The target was a bacterial protein of the DUF3842 family, possibly a single domain of it. Its binding site combined an exposed strand edge with a neighbouring helix, whose small and hydrophobic side chains were flanked by arginines.

Target sequence: MAKQPLIAVIDGKGGGLGRAVIEALNRGELEGEIIALGTNAVATANMLRGGAKDGASGENAVCHMCRQAKVIVGPIGILTADAMMGEITPRMAQAVALAPGEKVLLPLQRCGITVAGVQDLPLKELLGQLPGLVRAALTEEE

Starting 69-residue minibinder: SMFLSEDGILKGYWDEENDDPRFDFSGFSNAEKRQAIADLRQMMAENPDDPEIQEIIQILIDQVRAQMQ

Co-folded model of the target and the binder:
Amino acid sequence: MAKQPLIAVIDGKGGGLGRAVIEALNRGELEGEIIALGTNAVATANMLRGGAKDGASGENAVCHMCRQAKVIVGPIGILTADAMMGEITPRMAQAVALAPGEKVLLPLQRCGITVAGVQDLPLKELLGQLPGLVRAALTEEE
Amino acid sequence: SMFLSEDGILKGYWDEENDDPRFDFSGFSNAEKRQAIADLRQMMAENPDDPEIQEIIQILIDQVRAQMQ
């Protein structure tokens, strides 16, 4: 049996955004296995409730699993050292940034990051775009 | 913030039979499990107006306790 590509959803705090991400991805019926990677167990638990079958929590979980993901999804803060009130450690941010998988990130202004040229869209619309973006990332050569 | 085996991997999955997230705390000592419960209680106190998060935290507390024996 062919192994499905891994889609890692990374979040911290209470995991609410990550849960919404997983719910949106599941509506897209993507050909990939979603793993919920929380900076803490509460975030991971909330994301599992969003429909991920498996998850893991902690710095080592994020660093280890993100290397194996074909696609990494989450708030843009997962690339930023000390984001989420320090829940994103420098080691996590580095591992995510260096991971070979494509990063499909939500440009959320409340993370202290502003991206020039990006339209400030409602969260629902951003979530609605995710299945198409992830599907494209899953089907990229190489 | 959450001190649940910071240098390890805490694996979890969706338990369809119980309709709950489930975590394996077997790699934690009893002292680490007690600290995890204290951390979870602090997080619950920090979220007094979020009943969904409070429910998740209570599920985790119950699981840690169940695995302390």

All structures and binding effects described here were computed, not measured.

In the starting model, the binder's first strand paired with the target's, backbone to backbone, at target Lys53, Gly55 and Ser57. Its second strand and helices covered the target helix from Ala41 to Arg49. Each mutant carried two replacements in the binder and was compared with the parent, the best design up to that point.

The first mutant combined p.Glu55Lys and p.Ile56Gly in the binder's second helix. Glu55 had formed a salt bridge with target Arg49, and Ile56 had rested against target Val42, Asn46 and Arg49. Binding-wise, the mutant was predicted to be severely impaired. It could not be placed reliably on the target. Lysine would repel the arginine, while glycine would remove a hydrophobic side chain and loosen the helix.

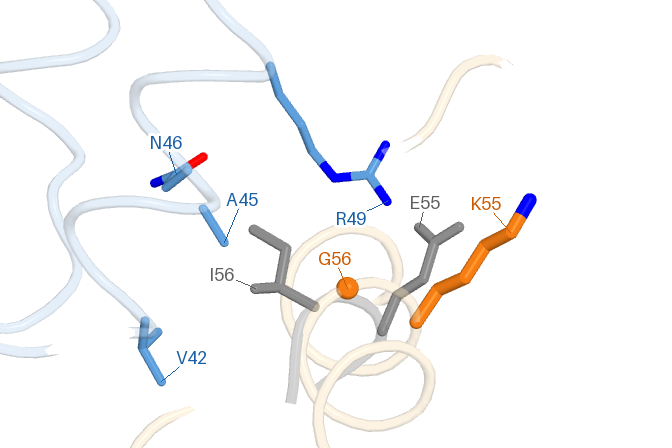
Binder p.Ile56Gly and p.Glu55Lys beside target Val42, Asn46 and Arg49, with old side chains gray, new ones orange and target residues blue. In every panel, a dashed line is a polar contact in that particular model; the discussion ignores those that don't recur across predictions.

Next came p.Ile9Val with p.Leu40Pro. Ile9, in a loop, had lain against target Asn60 and Ala61, whereas Leu40, in the first helix, only grazed target Val42. Predicted affinity was far lower than the parent's. Val9 kept its contacts and binder Phe23 gained target Ala41, but Pro40 made no lasting contact. A proline disrupting the helix seemed the likelier culprit.

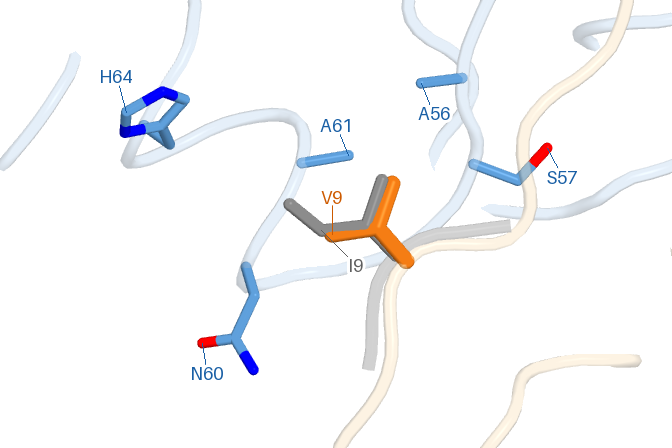
Binder p.Ile9Val near target Asn60, Ala61 and His64.

Another mutant paired p.Leu4Ile with p.Phe23Arg. The loop residue Leu4 had brushed target Ala41, while Phe23, on the second strand, covered target Thr44, Ala45 and Leu48. The modelled interface became much weaker. No dependable binding mode emerged, plausibly because a charged side chain had replaced a ring on a largely nonpolar patch.

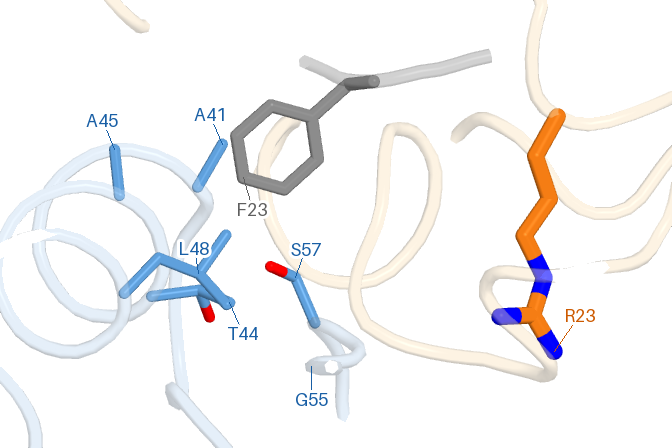
Binder p.Phe23Arg, laid onto the parent's pose, near target Thr44, Ala45 and Leu48.

In p.Leu10Ile with p.Glu55Lys, the residues replaced were Leu10, which met target Ser57 through both backbone and side chain, and Glu55, the partner of target Arg49. For predicted binding, the pair was strongly detrimental. Ile10 kept the backbone hydrogen bond but lost the side-chain packing, and Lys55 stayed clear of the target. Altered branching and reversed charge may both have contributed.

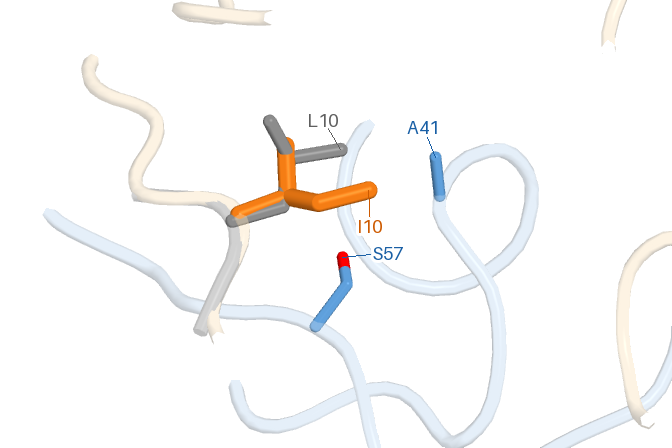
Binder p.Leu10Ile beside target Ala41 and Ser57.

The replacements p.Ile56Val and p.Ile57Asp changed neighbours in the second helix. Both isoleucines had touched target Val42, with Ile56 also reaching target Asn46 and Arg49. Computed binding was badly impaired. The complex had no trustworthy arrangement; I suspected chiefly the aspartate, since burying a carboxylate against valine is costly.

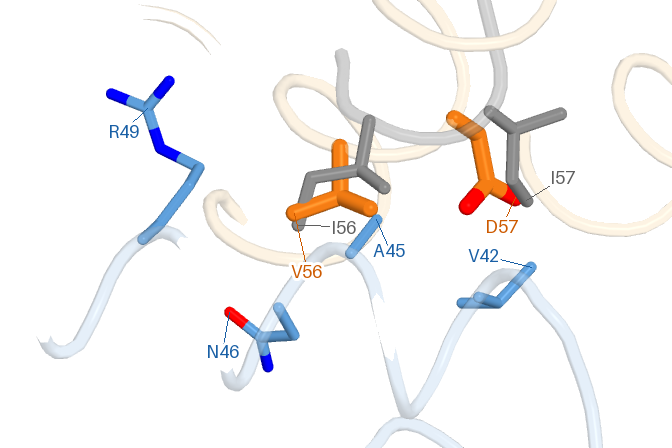
Binder p.Ile56Val and p.Ile57Asp near target Val42, Asn46 and Arg49.

Then p.Glu6Ile was combined with p.Trp14Ile. Glu6 had only skimmed target Glu59, but Trp14 lay across target Leu48 and Arg49 and shared a backbone hydrogen bond with target Lys53. Affinity was predicted to fall far below the parent's. The binder's position became uncertain, perhaps because isoleucine could not span the surface covered by the broad indole ring.

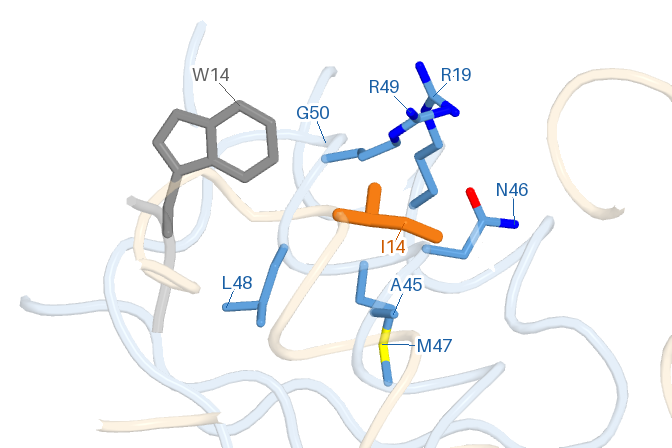
Binder p.Trp14Ile, laid onto the parent's pose, near target Leu48 and Arg49.

On the first strand, p.Gly12Ala accompanied p.Tyr13Arg. Gly12 had paired with the backbone of target Gly55, and Tyr13 had made glancing contact with target Leu48, Lys53 and Asp54. The predicted interface became stronger, and this mutant became the parent. Ala12 preserved the pairing, Arg13 formed a salt bridge with target Asp54, and binder Phe23 gained target Ala41. The new charge pair was an attractive explanation, though alanine might also have steadied the strand.

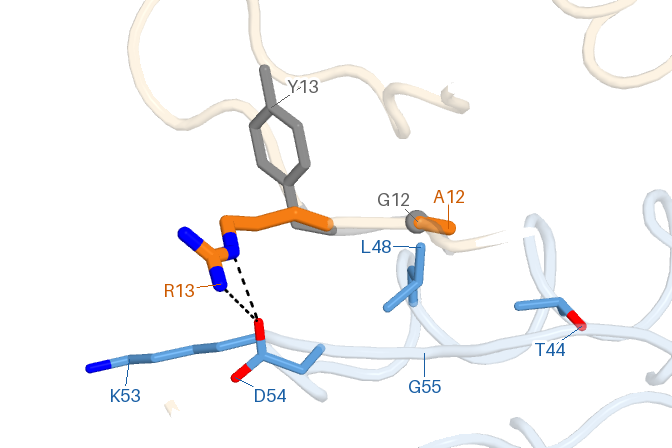
Binder p.Gly12Ala and p.Tyr13Arg beside target Lys53, Asp54 and Gly55.

Onto that parent went p.Leu40Val and p.Glu52Asp. Leu40 had been at the fringe of target Val42, and Glu52, in the second helix, had formed a salt bridge with target Arg19. The pair was highly detrimental to computed binding. Val40 remained peripheral, while Asp52 lost the bridge and merely brushed target Arg49. Aspartate kept the charge but probably lacked the reach, and valine also suits helices less well than leucine.

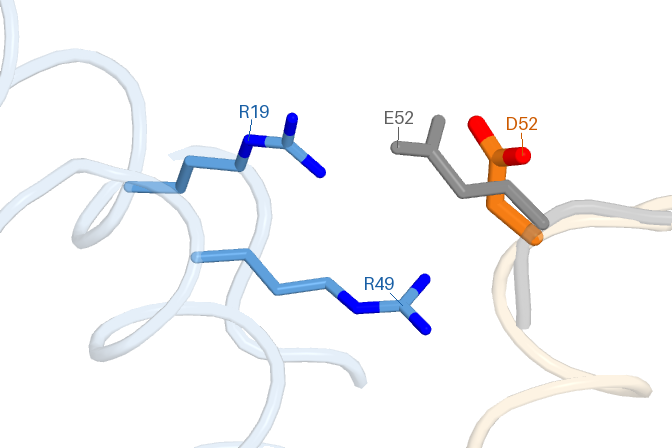
Binder p.Glu52Asp with target Arg19 and Arg49.

The following mutant carried p.Asp7Thr and p.Glu52Lys. In this parent, Asp7 touched target Asn60 only lightly, while Glu52 engaged target Arg19. Binding, as modelled, was impaired. Thr7 kept the light touch, but Lys52 had no persistent partner, which again suggested that the bridge mattered. The contacts did not explain why this mutant suffered less than the one with aspartate.

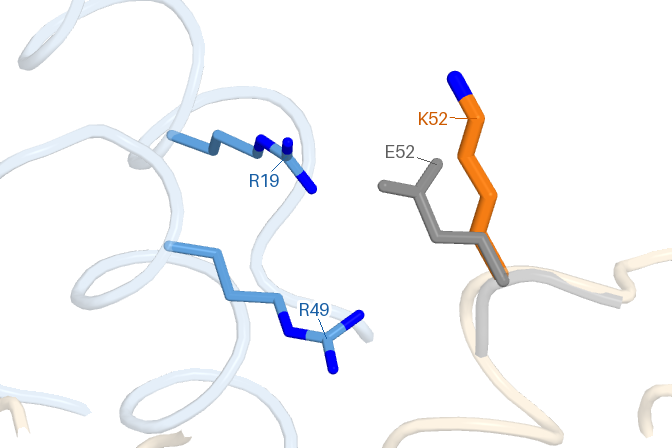
Binder p.Glu52Lys with target Arg19 and Arg49.

With p.Glu55Leu and p.Ile56Val, the changes fell on the glutamate bridging to target Arg49 and the isoleucine against target Val42, Asn46 and Arg49. Expected affinity was lower than the parent's. Leu55 leaned on Arg49, and Val56 touched target Val42, Ala45 and Asn46 but no longer the arginine. Nonpolar contact apparently did not make up for the lost charge pair and shorter side chain.

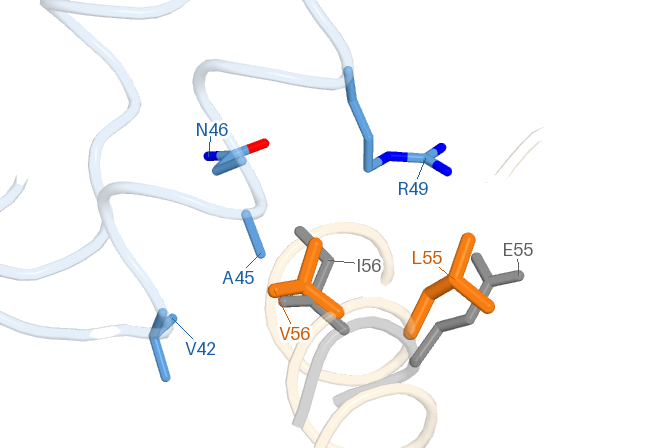
Binder p.Ile56Val and p.Glu55Leu near target Val42, Ala45, Asn46 and Arg49.

Next, p.Phe3Asp was paired with p.Phe23Trp. Phe3, in the N-terminal loop, had no regular partner, whereas Phe23 sat on target Ala41, Thr44 and Ala45. The interface was predicted to become much weaker. Yet Trp23 kept those contacts and added target Ser57, Asp3 made backbone hydrogen bonds with target His64 and Gln68, and binder Met2 reached target Leu6, Ile35 and Asp54. These gains left the result unexplained, although the larger ring may have crowded the interface.

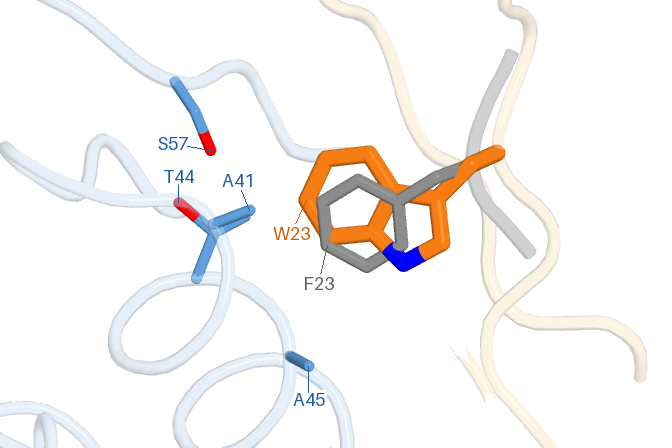
Binder p.Phe23Trp near target Ala41, Thr44, Ala45 and Ser57.

Another mutant joined p.Gly8Lys to p.Glu52Asp. Gly8 had lain in a loop just within reach of target Asn60, and Glu52 had bridged to target Arg19. For binding, the combination was computed to be very detrimental. No convincing complex was obtained. Besides the shortened acid, losing glycine may have denied the loop a backbone conformation it needed.

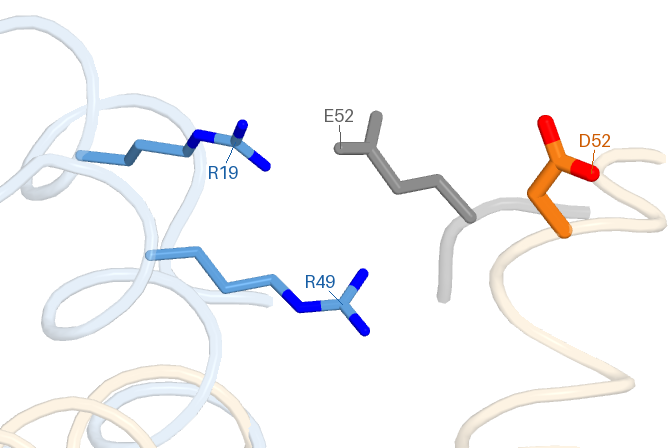
Binder p.Glu52Asp, laid onto the parent's pose, with target Arg19 and Arg49.

Glutamines were introduced by p.Leu10Gln and p.Ile53Gln. Leu10 had both paired with and leaned against target Ser57, while Ile53, in the second helix, had contacted target Gly14 and Val42. Binding-wise, the prediction was an impairment. Gln10 retained only the backbone hydrogen bond, and Gln53 kept Val42 but lost Gly14. The flexible, polar side chains probably fitted less snugly.

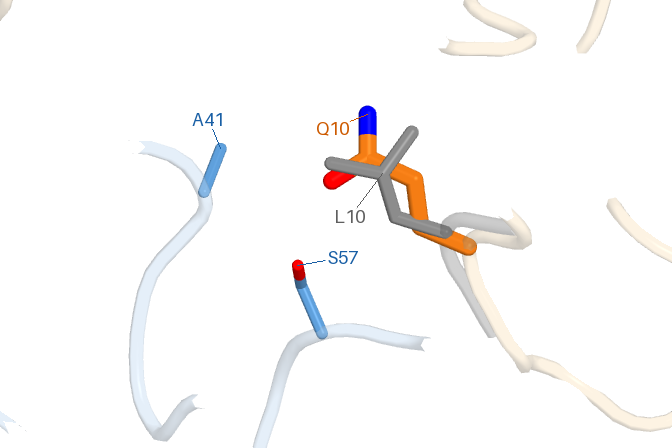
Binder p.Leu10Gln beside target Ala41 and Ser57.

Then came p.Glu6Tyr with p.Leu60Thr. Glu6 had no consistent contact in this parent, and Leu60, in the second helix, covered target Ala41 and Val42. Modelled affinity dropped below the parent's. Tyr6 gained a backbone hydrogen bond with target Asn60, but Thr60 only grazed Ala41. Threonine was presumably too short and polar for that patch.

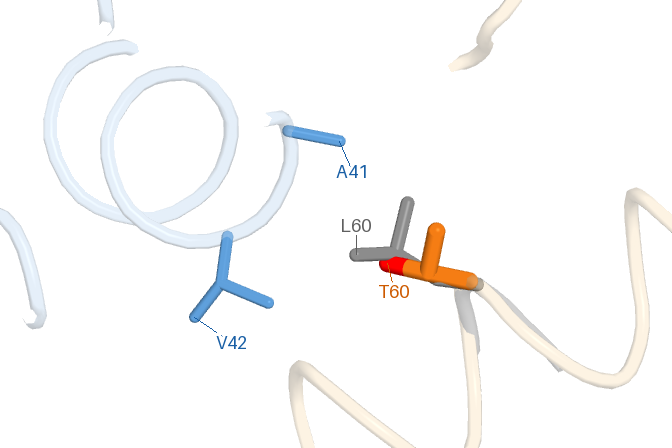
Binder p.Leu60Thr near target Ala41 and Val42.

In p.Ser1Asn with p.Arg13Asn, one replacement altered a terminal residue that had not engaged the target, and the other removed the partner of target Asp54. The computed interface became far weaker. The binder could not be positioned with any certainty. Short, neutral asparagine cannot form a salt bridge, so this supported a role for Arg13 without isolating it.

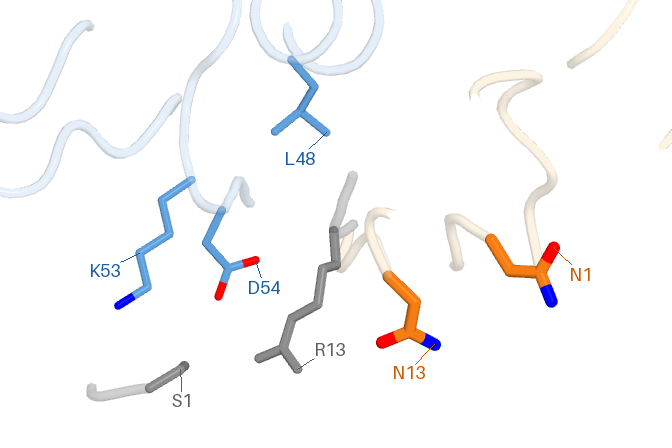
Binder p.Arg13Asn and p.Ser1Asn, with target Leu48, Lys53 and Asp54.

A further mutant carried p.Met43Leu and p.Glu55Thr. Met43, in the first helix, had pressed against target Val42, and Glu55 had paired with target Arg49. The two were detrimental to predicted binding. Leu43 scarcely reached the valine, and Thr55 made no sustained contact. Both side chains seemed too short, and threonine also lacked the charge.

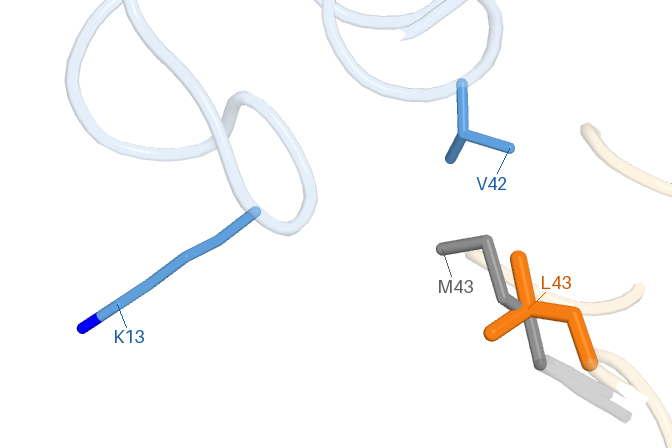
Binder p.Met43Leu near target Lys13 and Val42.

The pair p.Glu6Asp and p.Phe23Gly changed a loop residue with no fixed partner and the ring covering target Ala41, Thr44 and Ala45. Modelled binding was heavily impaired. No reliable placement was found. Glycine would leave a hollow and could destabilize the second strand, making it the more probable cause.

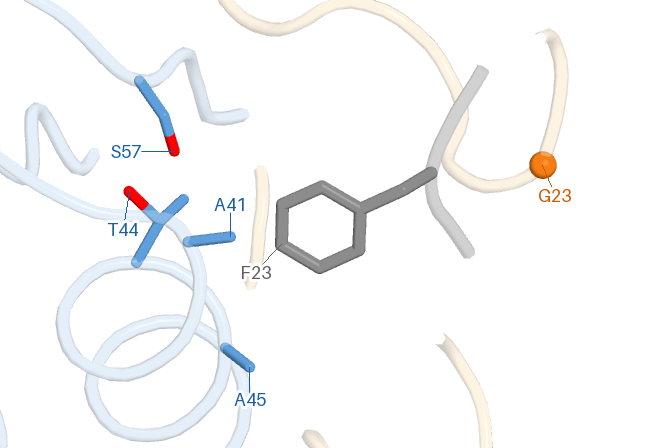
Binder p.Phe23Gly, laid onto the parent's pose, near target Ala41, Thr44 and Ala45.

In the N-terminal loop, p.Phe3Gln was combined with p.Asp7Gly. Phe3 had no regular partner, and Asp7 only brushed target Asn60. Predicted affinity was higher than the parent's, and both replacements were kept. Gln3 lightly touched target Glu59, Gly7 stayed at the edge of Asn60, and binder Gly8 gained a backbone hydrogen bond to that asparagine. Glycine may have let the loop settle, while glutamine removed an apparently idle hydrophobic ring; their contributions could not be separated.

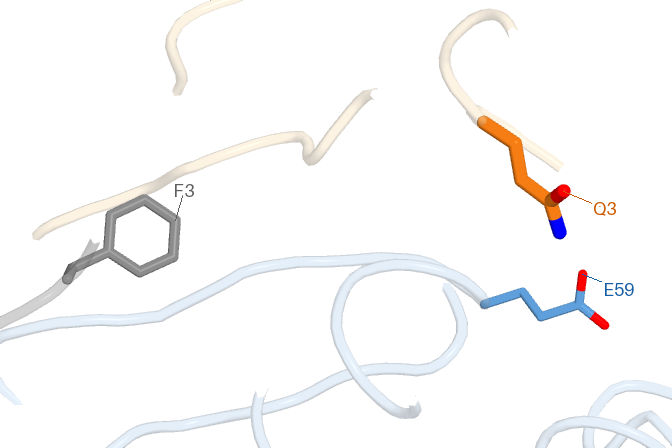
Binder p.Phe3Gln near target Glu59, with the old binder laid onto the new pose.

That mutant was the best design overall, carrying p.Phe3Gln, p.Asp7Gly, p.Gly12Ala and p.Tyr13Arg. Its interface was modelled with confidence, and its predicted binding was far better than that of the starting design.

Final sequence: SMQLSEGGILKARWDEENDDPRFDFSGFSNAEKRQAIADLRQMMAENPDDPEIQEIIQILIDQVRAQMQ

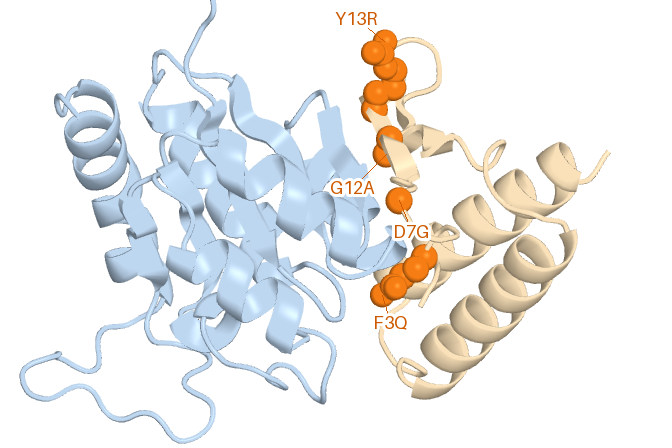
The whole final complex, with the target pale blue, the binder pale orange and side chains that differ from the start as orange spheres.

Because replacements always came in pairs, the lessons for individual positions remained inferences. The predictions favored a binder strand paired through positions 10, 12 and 14 with target Ser57, Gly55 and Lys53, with leucine at 10 and tryptophan at 14 supplying side-chain contact. Ahead of it, they favored a glycine-containing loop beside target Asn60. Over the target helix they favored well-fitted hydrophobic residues: binder Phe23 on target Ala41, Thr44 and Ala45, and binder Met43, Ile53, Ile56, Ile57 and Leu60 around target Val42.

At the rim, the preference was for long, complementary charges: binder Arg13 for target Asp54, Glu52 for target Arg19, and Glu55 for target Arg49. The predictions argued against shortening, neutralizing or reversing those charges, putting polar or smaller residues into the hydrophobic patch, enlarging the ring at position 23, or placing proline or glycine within the binder's helices.